# Nanobody design against a Hahellaceae ATP-dependent zinc protease

The target is a protein from Hahellaceae annotated as an ATP-dependent zinc protease, possibly just one domain of it. The binder is a nanobody (VHH). No binding is measured here; all structures and outcomes come from computational prediction.

Target sequence: MKGLVGWREWVGLPDLGIRYLKAKIDTGAKTCSLHAMHIKIVEQDGMRYARFHTSPVQGRSHALVLCQAPLVDVRDVTNSGGQTETRYVIHTHMRFRDHSFDCEMTLTERGDMAFQMLVGRNALRNRFIVDSGGSFLQGKPPQIIPVPKSARKPAKPKTVRKTVPKQADSD

Starting nanobody: EVQLVESGGGLVQAGGSLGLSCSASGLTFSFMAMGWYRQAPGKQREFVARIYNDGSTEYADTVKGRFTISRDNAKNTVYLQMNSLKPEDTAVYYCSSSQGSRVHYWGQGTLVTVSS

Numbering is sequential along each chain, with no antibody scheme applied. The site spans a short helical stretch at target Pro14 and Asp15, neighbouring loops, and strands bearing Tyr49, Gln68, His93 and Asp102. Each trial edits the parent sequence, meaning the best design so far.

## 1. Y52F

Consider Y52F in CDR2, which is predicted to leave binding about the same. Phe lies against target Pro14, Asp15 and His93 just as Tyr does, suggesting that the ring matters more than its hydroxyl. Binder Ser101 loses its backbone hydrogen bond to target Asp102, and the parent sequence stays.

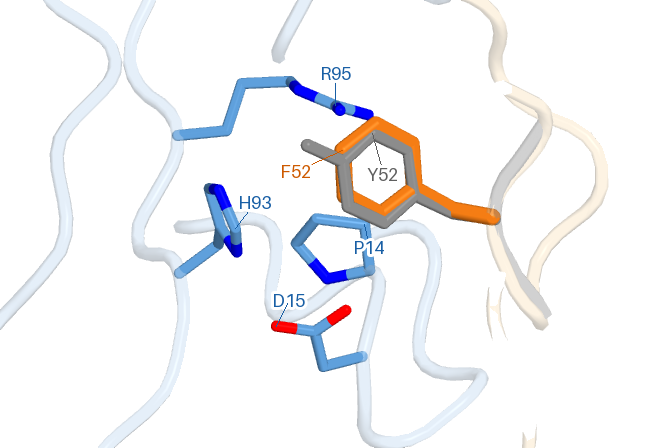
Y52F beside target Pro14, Asp15 and His93, with the old side chain gray, the new one orange and target residues blue. Here and below, any dashes link polar atoms that lie close in one sampled model; the description keeps to bonds found in a majority of the models.

## 2. S56R/R102K/V103I

S56R/R102K/V103I makes predicted binding much weaker and is dropped. No reliable complex emerges. In the parent sequence, CDR2 Ser56 hydrogen-bonds to target Arg95, while CDR3 Arg102 and Val103 make little contact. Placing one arginine beside another may cause repulsion, though no edit is tested alone.

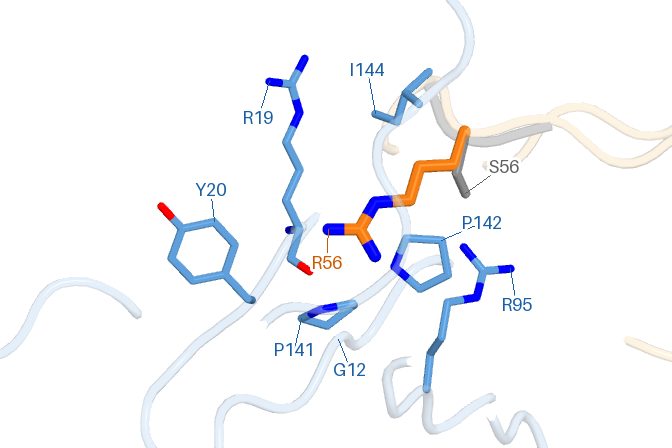
S56R with target Arg19, Tyr20 and Arg95.

## 3. R50H

With R50H in place, modelled binding is far weaker than for the parent sequence, which is retained. CDR2 Arg50 has no consistent target contact, whereas His50 meets target Pro146 in a different binding orientation. Arg50 may support the binding loops indirectly.

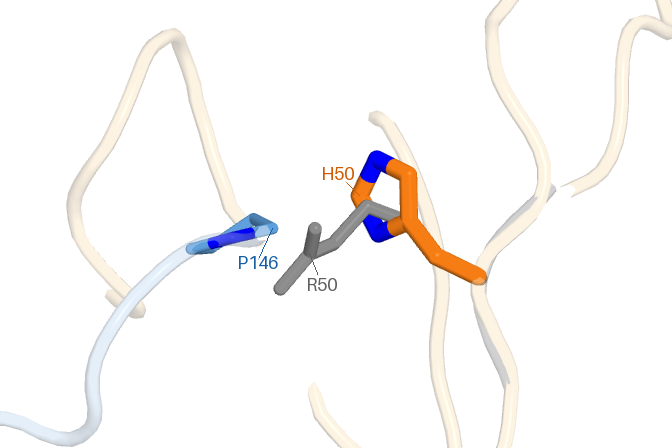
R50H with target Pro146.

## 4. L27H

The L27H variant is expected to bind much more weakly, and it is discarded. CDR1 Leu27 only grazes target Gln44, so contacts do not explain why the variant finds no dependable placement. A polar ring may disturb the loop's own hydrophobic packing.

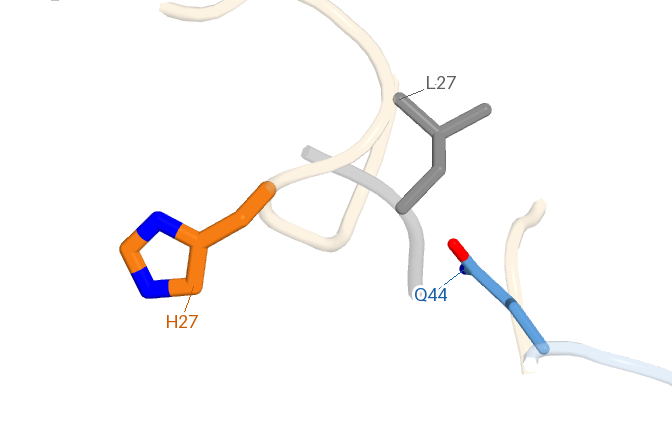
L27H near target Gln44.

## 5. Q99H

Consider Q99H in CDR3, which is predicted to improve binding and is carried forward. Both side chains rest on target Tyr49 and Pro70, but a flat, less flexible imidazole may fit those rings better. As the binder shifts, its Arg102 reaches target His91 and its Phe31 leaves target Arg51.

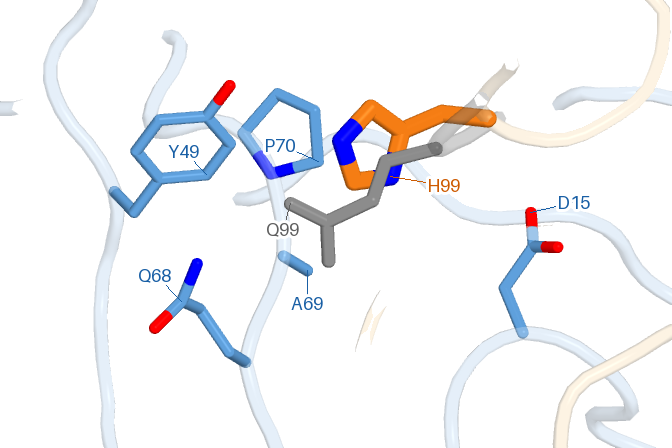
Q99H with target Tyr49, Ala69 and Pro70.

## 6. G100T

G100T makes computed binding far weaker and is not kept. The backbone of CDR3 Gly100 hydrogen-bonds to target Asp15; with Thr, there is no credible bound structure. A side chain that branches so near the backbone may strain this part of the loop.

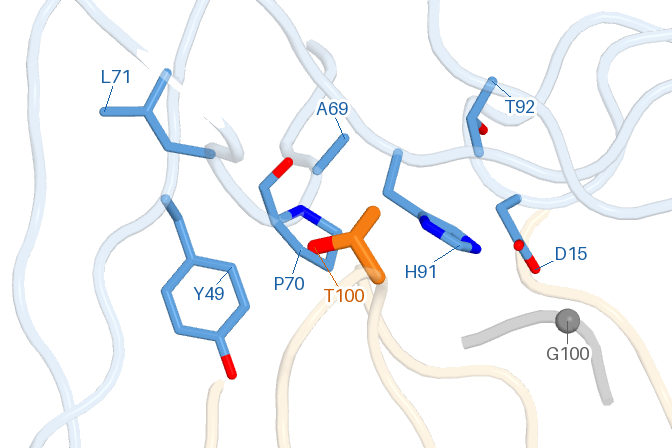
G100T with target Asp15, His91 and Thr92.

## 7. A33S/S101T

With A33S/S101T in place, predicted binding is stronger, and the variant becomes the parent sequence. CDR1 Ala33 scarcely reaches target Asp15, but Ser offers that carboxylate a hydrogen bond. CDR3 Thr101 preserves the backbone and side-chain bonds of Ser to target Asp102 and adds packing. Binder Val2 also meets target Asp45. Either edit could account for the gain.

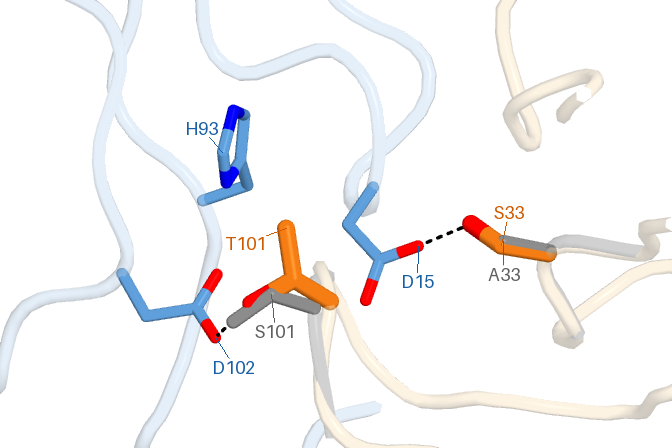
A33S/S101T with target Asp15, His93 and Asp102.

## 8. G100A

The G100A variant is predicted to bind more weakly than the parent sequence, so Gly stays. Ala keeps the backbone bond to target Asp15 and adds packing against target Thr92 and His93. The binder shifts, however, and its Val2 leaves target Asp45, so the new contacts may come at a cost to the overall fit.

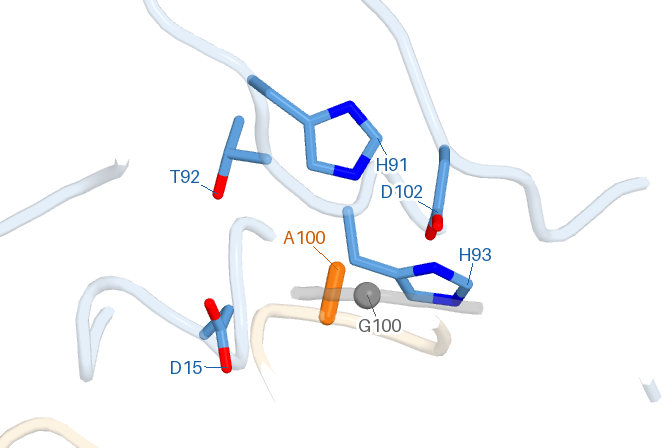
G100A with target Asp15, Thr92 and His93.

## 9. T28P/N53V/T101S

Consider T28P/N53V/T101S, which is expected to strengthen binding; all three edits are adopted. CDR1 Pro28 replaces a hydrogen bond to target Gln44 with packing. CDR2 Val53 gives up the Asn hydrogen bond to target Asp15, but still lies against it and keeps the backbone pairing with target Pro14. Restored Ser101 retains both bonds to target Asp102. Pro and Val may stiffen their loops, although their effects are not separated.

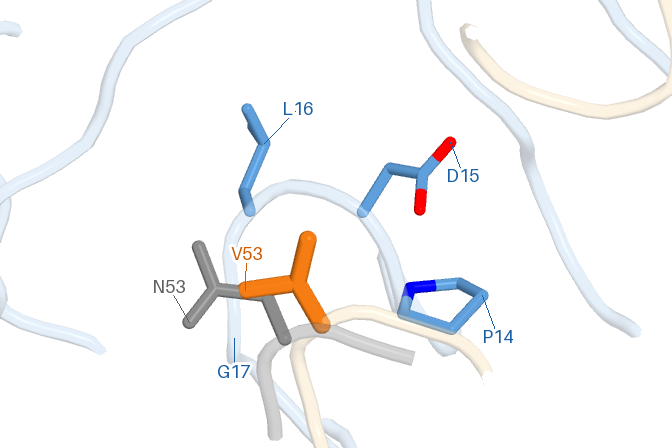
N53V with target Pro14, Asp15 and Gly17.

## 10. D54G/G100L/Y105S

D54G/G100L/Y105S makes modelled binding much weaker and is rejected. No trustworthy complex forms. Three contact points change together: CDR2 Asp54 against target Pro14, Gly17 and Arg19, CDR3 Gly100 at target Asp15, and CDR3 Tyr105, which hydrogen-bonds to target Asp45. Lost side chains or added bulk could each be responsible.

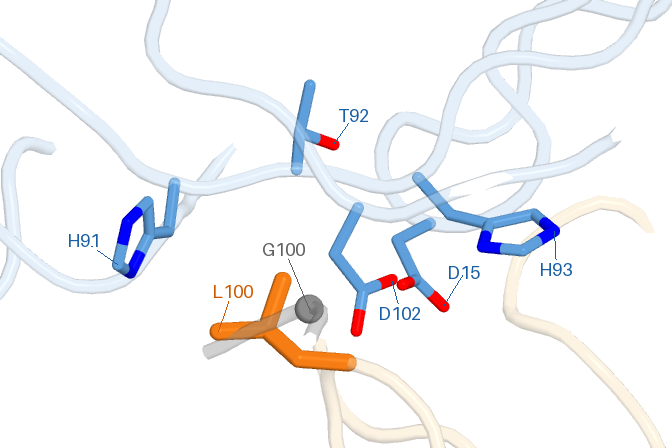
G100L with target Asp15, Thr92 and His93.

## 11. M32F/G100A/H104Y

With M32F/G100A/H104Y in place, predicted binding is stronger, making this the new parent sequence. CDR1 Met32 has no steady contact, whereas Phe packs against target Tyr49. Ala100 keeps its bond to target Asp15 and now touches target Thr92 and Asp102. CDR3 Tyr104, like His, rests on target Met47.

Binder Gly26 and Phe31 regain contact with target Gln44 and Arg51, respectively, while binder His99 loses a hydrogen bond to target Tyr49. Since G100A alone fares worse in trial 8, either the other edits outweigh it or its effect depends on the surrounding sequence.

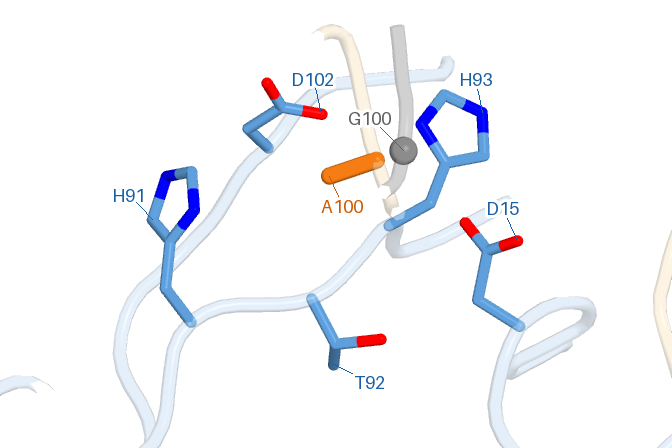
G100A with target Asp15, Thr92 and Asp102.

## 12. F32Y

The F32Y variant is expected to bind on par with the parent sequence, so Phe remains. Packing against target Tyr49 gives way to a hydrogen bond with it. The new bond may merely offset the lost packing and the water displaced from the hydroxyl.

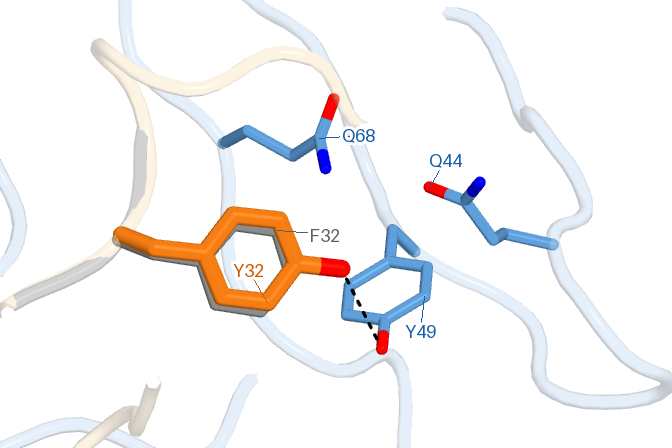
F32Y with target Gln44, Tyr49 and Gln68.

## 13. A100Y/S101N

Consider A100Y/S101N, which is predicted to weaken binding and is set aside. Tyr100 keeps the backbone bond to target Asp15, so a large residue can be accommodated, but it packs on target His93 instead of Thr92 and Asp102. Asn101 loses both bonds to target Asp102, and binder His99 loses its bond to target Thr92. Either edit may be dislodging CDR3.

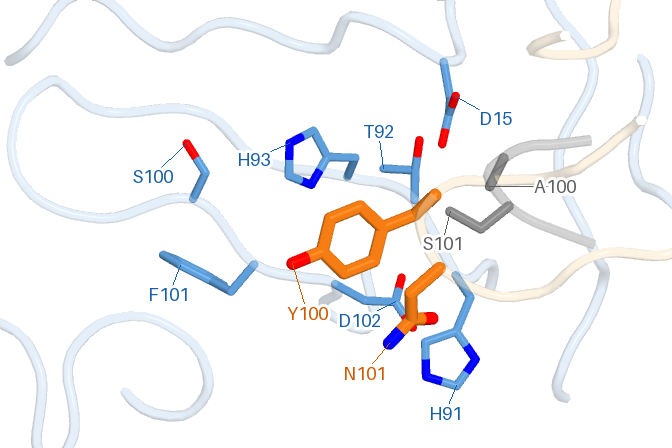
A100Y/S101N with target Asp15, His93 and Asp102.

## 14. G26R/S33T/D54R

G26R/S33T/D54R makes expected binding far weaker, and the parent sequence stands. Arg26 and Thr33 preserve the bonds to target Gln44 and Asp15. Arg54 engages only target Gly17, abandoning Pro14 and Arg19. Binder Val53 and Ser56 also lose their hydrogen bonds, although binder Glu58 gains a salt bridge to target Arg95. Charge reversal beside target Arg19 is a plausible cause, but it is not isolated.

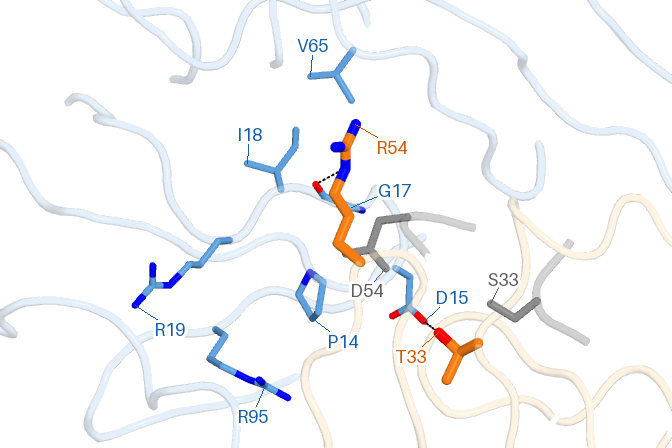
D54R and S33T with target Pro14, Asp15, Gly17 and Arg19.

## 15. P28I/V53P

With P28I/V53P in place, computed binding is much weaker, and neither edit is kept. The variant has no convincing placement. Pro28 touches the target only lightly in the parent sequence, whereas Val53 pairs its backbone with target Pro14. Proline has no amide hydrogen and may break that pairing, though Ile28 could also contribute.

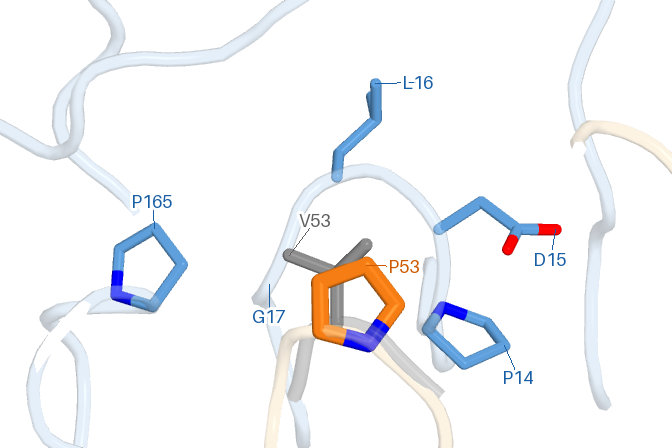
V53P with target Pro14, Asp15 and Gly17.

## 16. F31V/D54F/R102Y

The F31V/D54F/R102Y variant is predicted to bind far more weakly and is discarded. The binder adopts a different orientation. CDR1 Phe31 covers target Arg51, Leu66, Cys67 and Gln68, while the smaller Val sits on target Tyr49 and Gln68 to Pro70. Phe54 retains only target Gly17. Tyr102 gains a hydrogen bond to target His91 and packing on target Lys153 and Pro154, apparently too little to compensate.

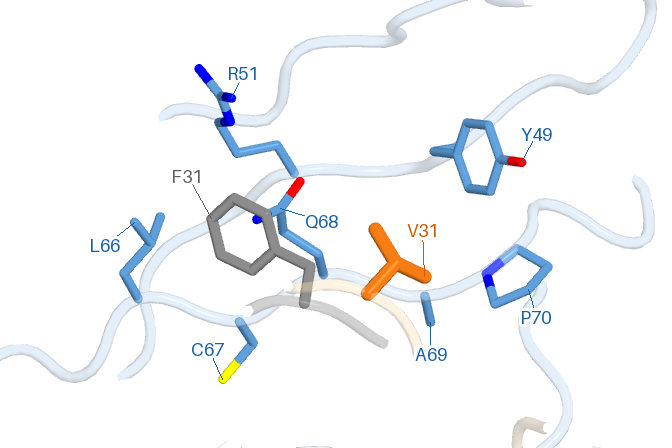
F31V with target Tyr49, Arg51, Leu66 and Gln68.

## 17. Y52K/D54T/E58L

Consider Y52K/D54T/E58L, which is predicted to weaken binding greatly and is dropped. No reliable complex results. These CDR2 edits remove the ring lying on target Pro14 and Asp15 and the acid beside target Arg19; binder Glu58 has no steady contact by this stage. The first two losses are the likelier causes, and the added positive charge may suit target Arg19 and Arg95 poorly.

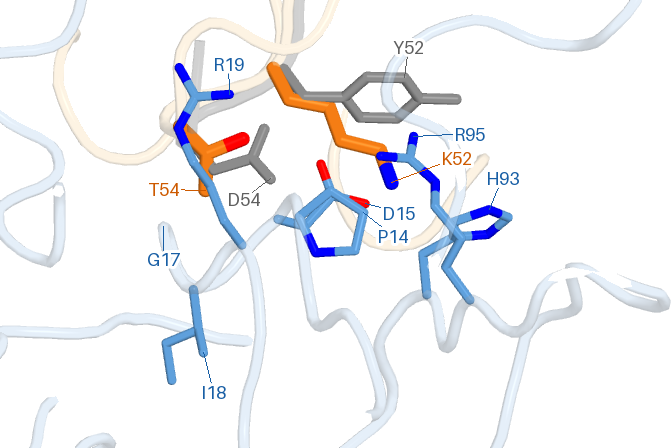
Y52K and D54T with target Pro14, Asp15, Arg19 and Arg95.

## 18. G26T

G26T makes little difference to modelled binding, so Gly stays. The CDR1 hydrogen bond to target Gln44 uses the backbone and survives the edit. New contacts from binder Glu1 and Val2 to target Asp45 and Gln44 bring no clear benefit.

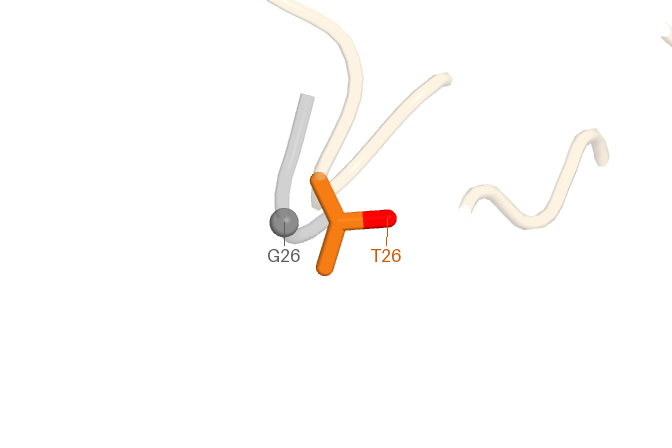
G26T in the binder's CDR1.

## What the predictions favor

The best design comes from trial 11 and is predicted to bind far better than the start, with a confidently modelled interface. It carries T28P/M32F/A33S/N53V/Q99H/G100A/H104Y, of which only Q99H shows a gain when tested alone.

Final nanobody: EVQLVESGGGLVQAGGSLGLSCSASGLPFSFFSMGWYRQAPGKQREFVARIYVDGSTEYADTVKGRFTISRDNAKNTVYLQMNSLKPEDTAVYYCSSSHASRVYYWGQGTLVTVSS

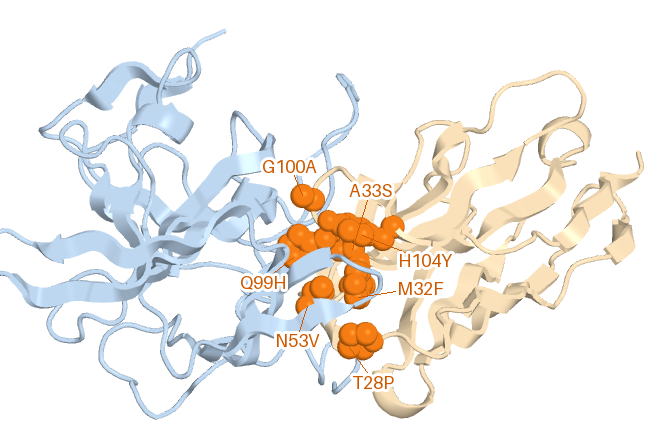
The final complex, with the target pale blue, the binder pale orange and side chains that differ from the start as orange spheres.

The predictions favor a binder that surrounds target Pro14 and Asp15. That means a small hydroxyl at binder position 33, an aromatic ring at 52, and backbone hydrogen bonds from 53, 54 and 100. Asp suits position 54, beside target Arg19, and Ser56 bonds to target Arg95.

Along the target's strands, the favored binder residues are Phe31, Phe or Tyr at 32 beside target Tyr49, and His99 against target Pro70 and Thr92. Gly or Ala at 100, depending on context, and Ser or Thr at 101 hold CDR3 by target Asp102. Binder Tyr104 and Tyr105 cover target Met47 and Asp45.

The predictions argue against His at binder positions 27 and 50 and Thr at 100, each costly on its own. Replacing Asp54, adding positive charge to CDR2, putting Pro at 53, shrinking Phe31 and placing Leu or Tyr at 100 also look unfavorable, though that evidence comes only from combined edits.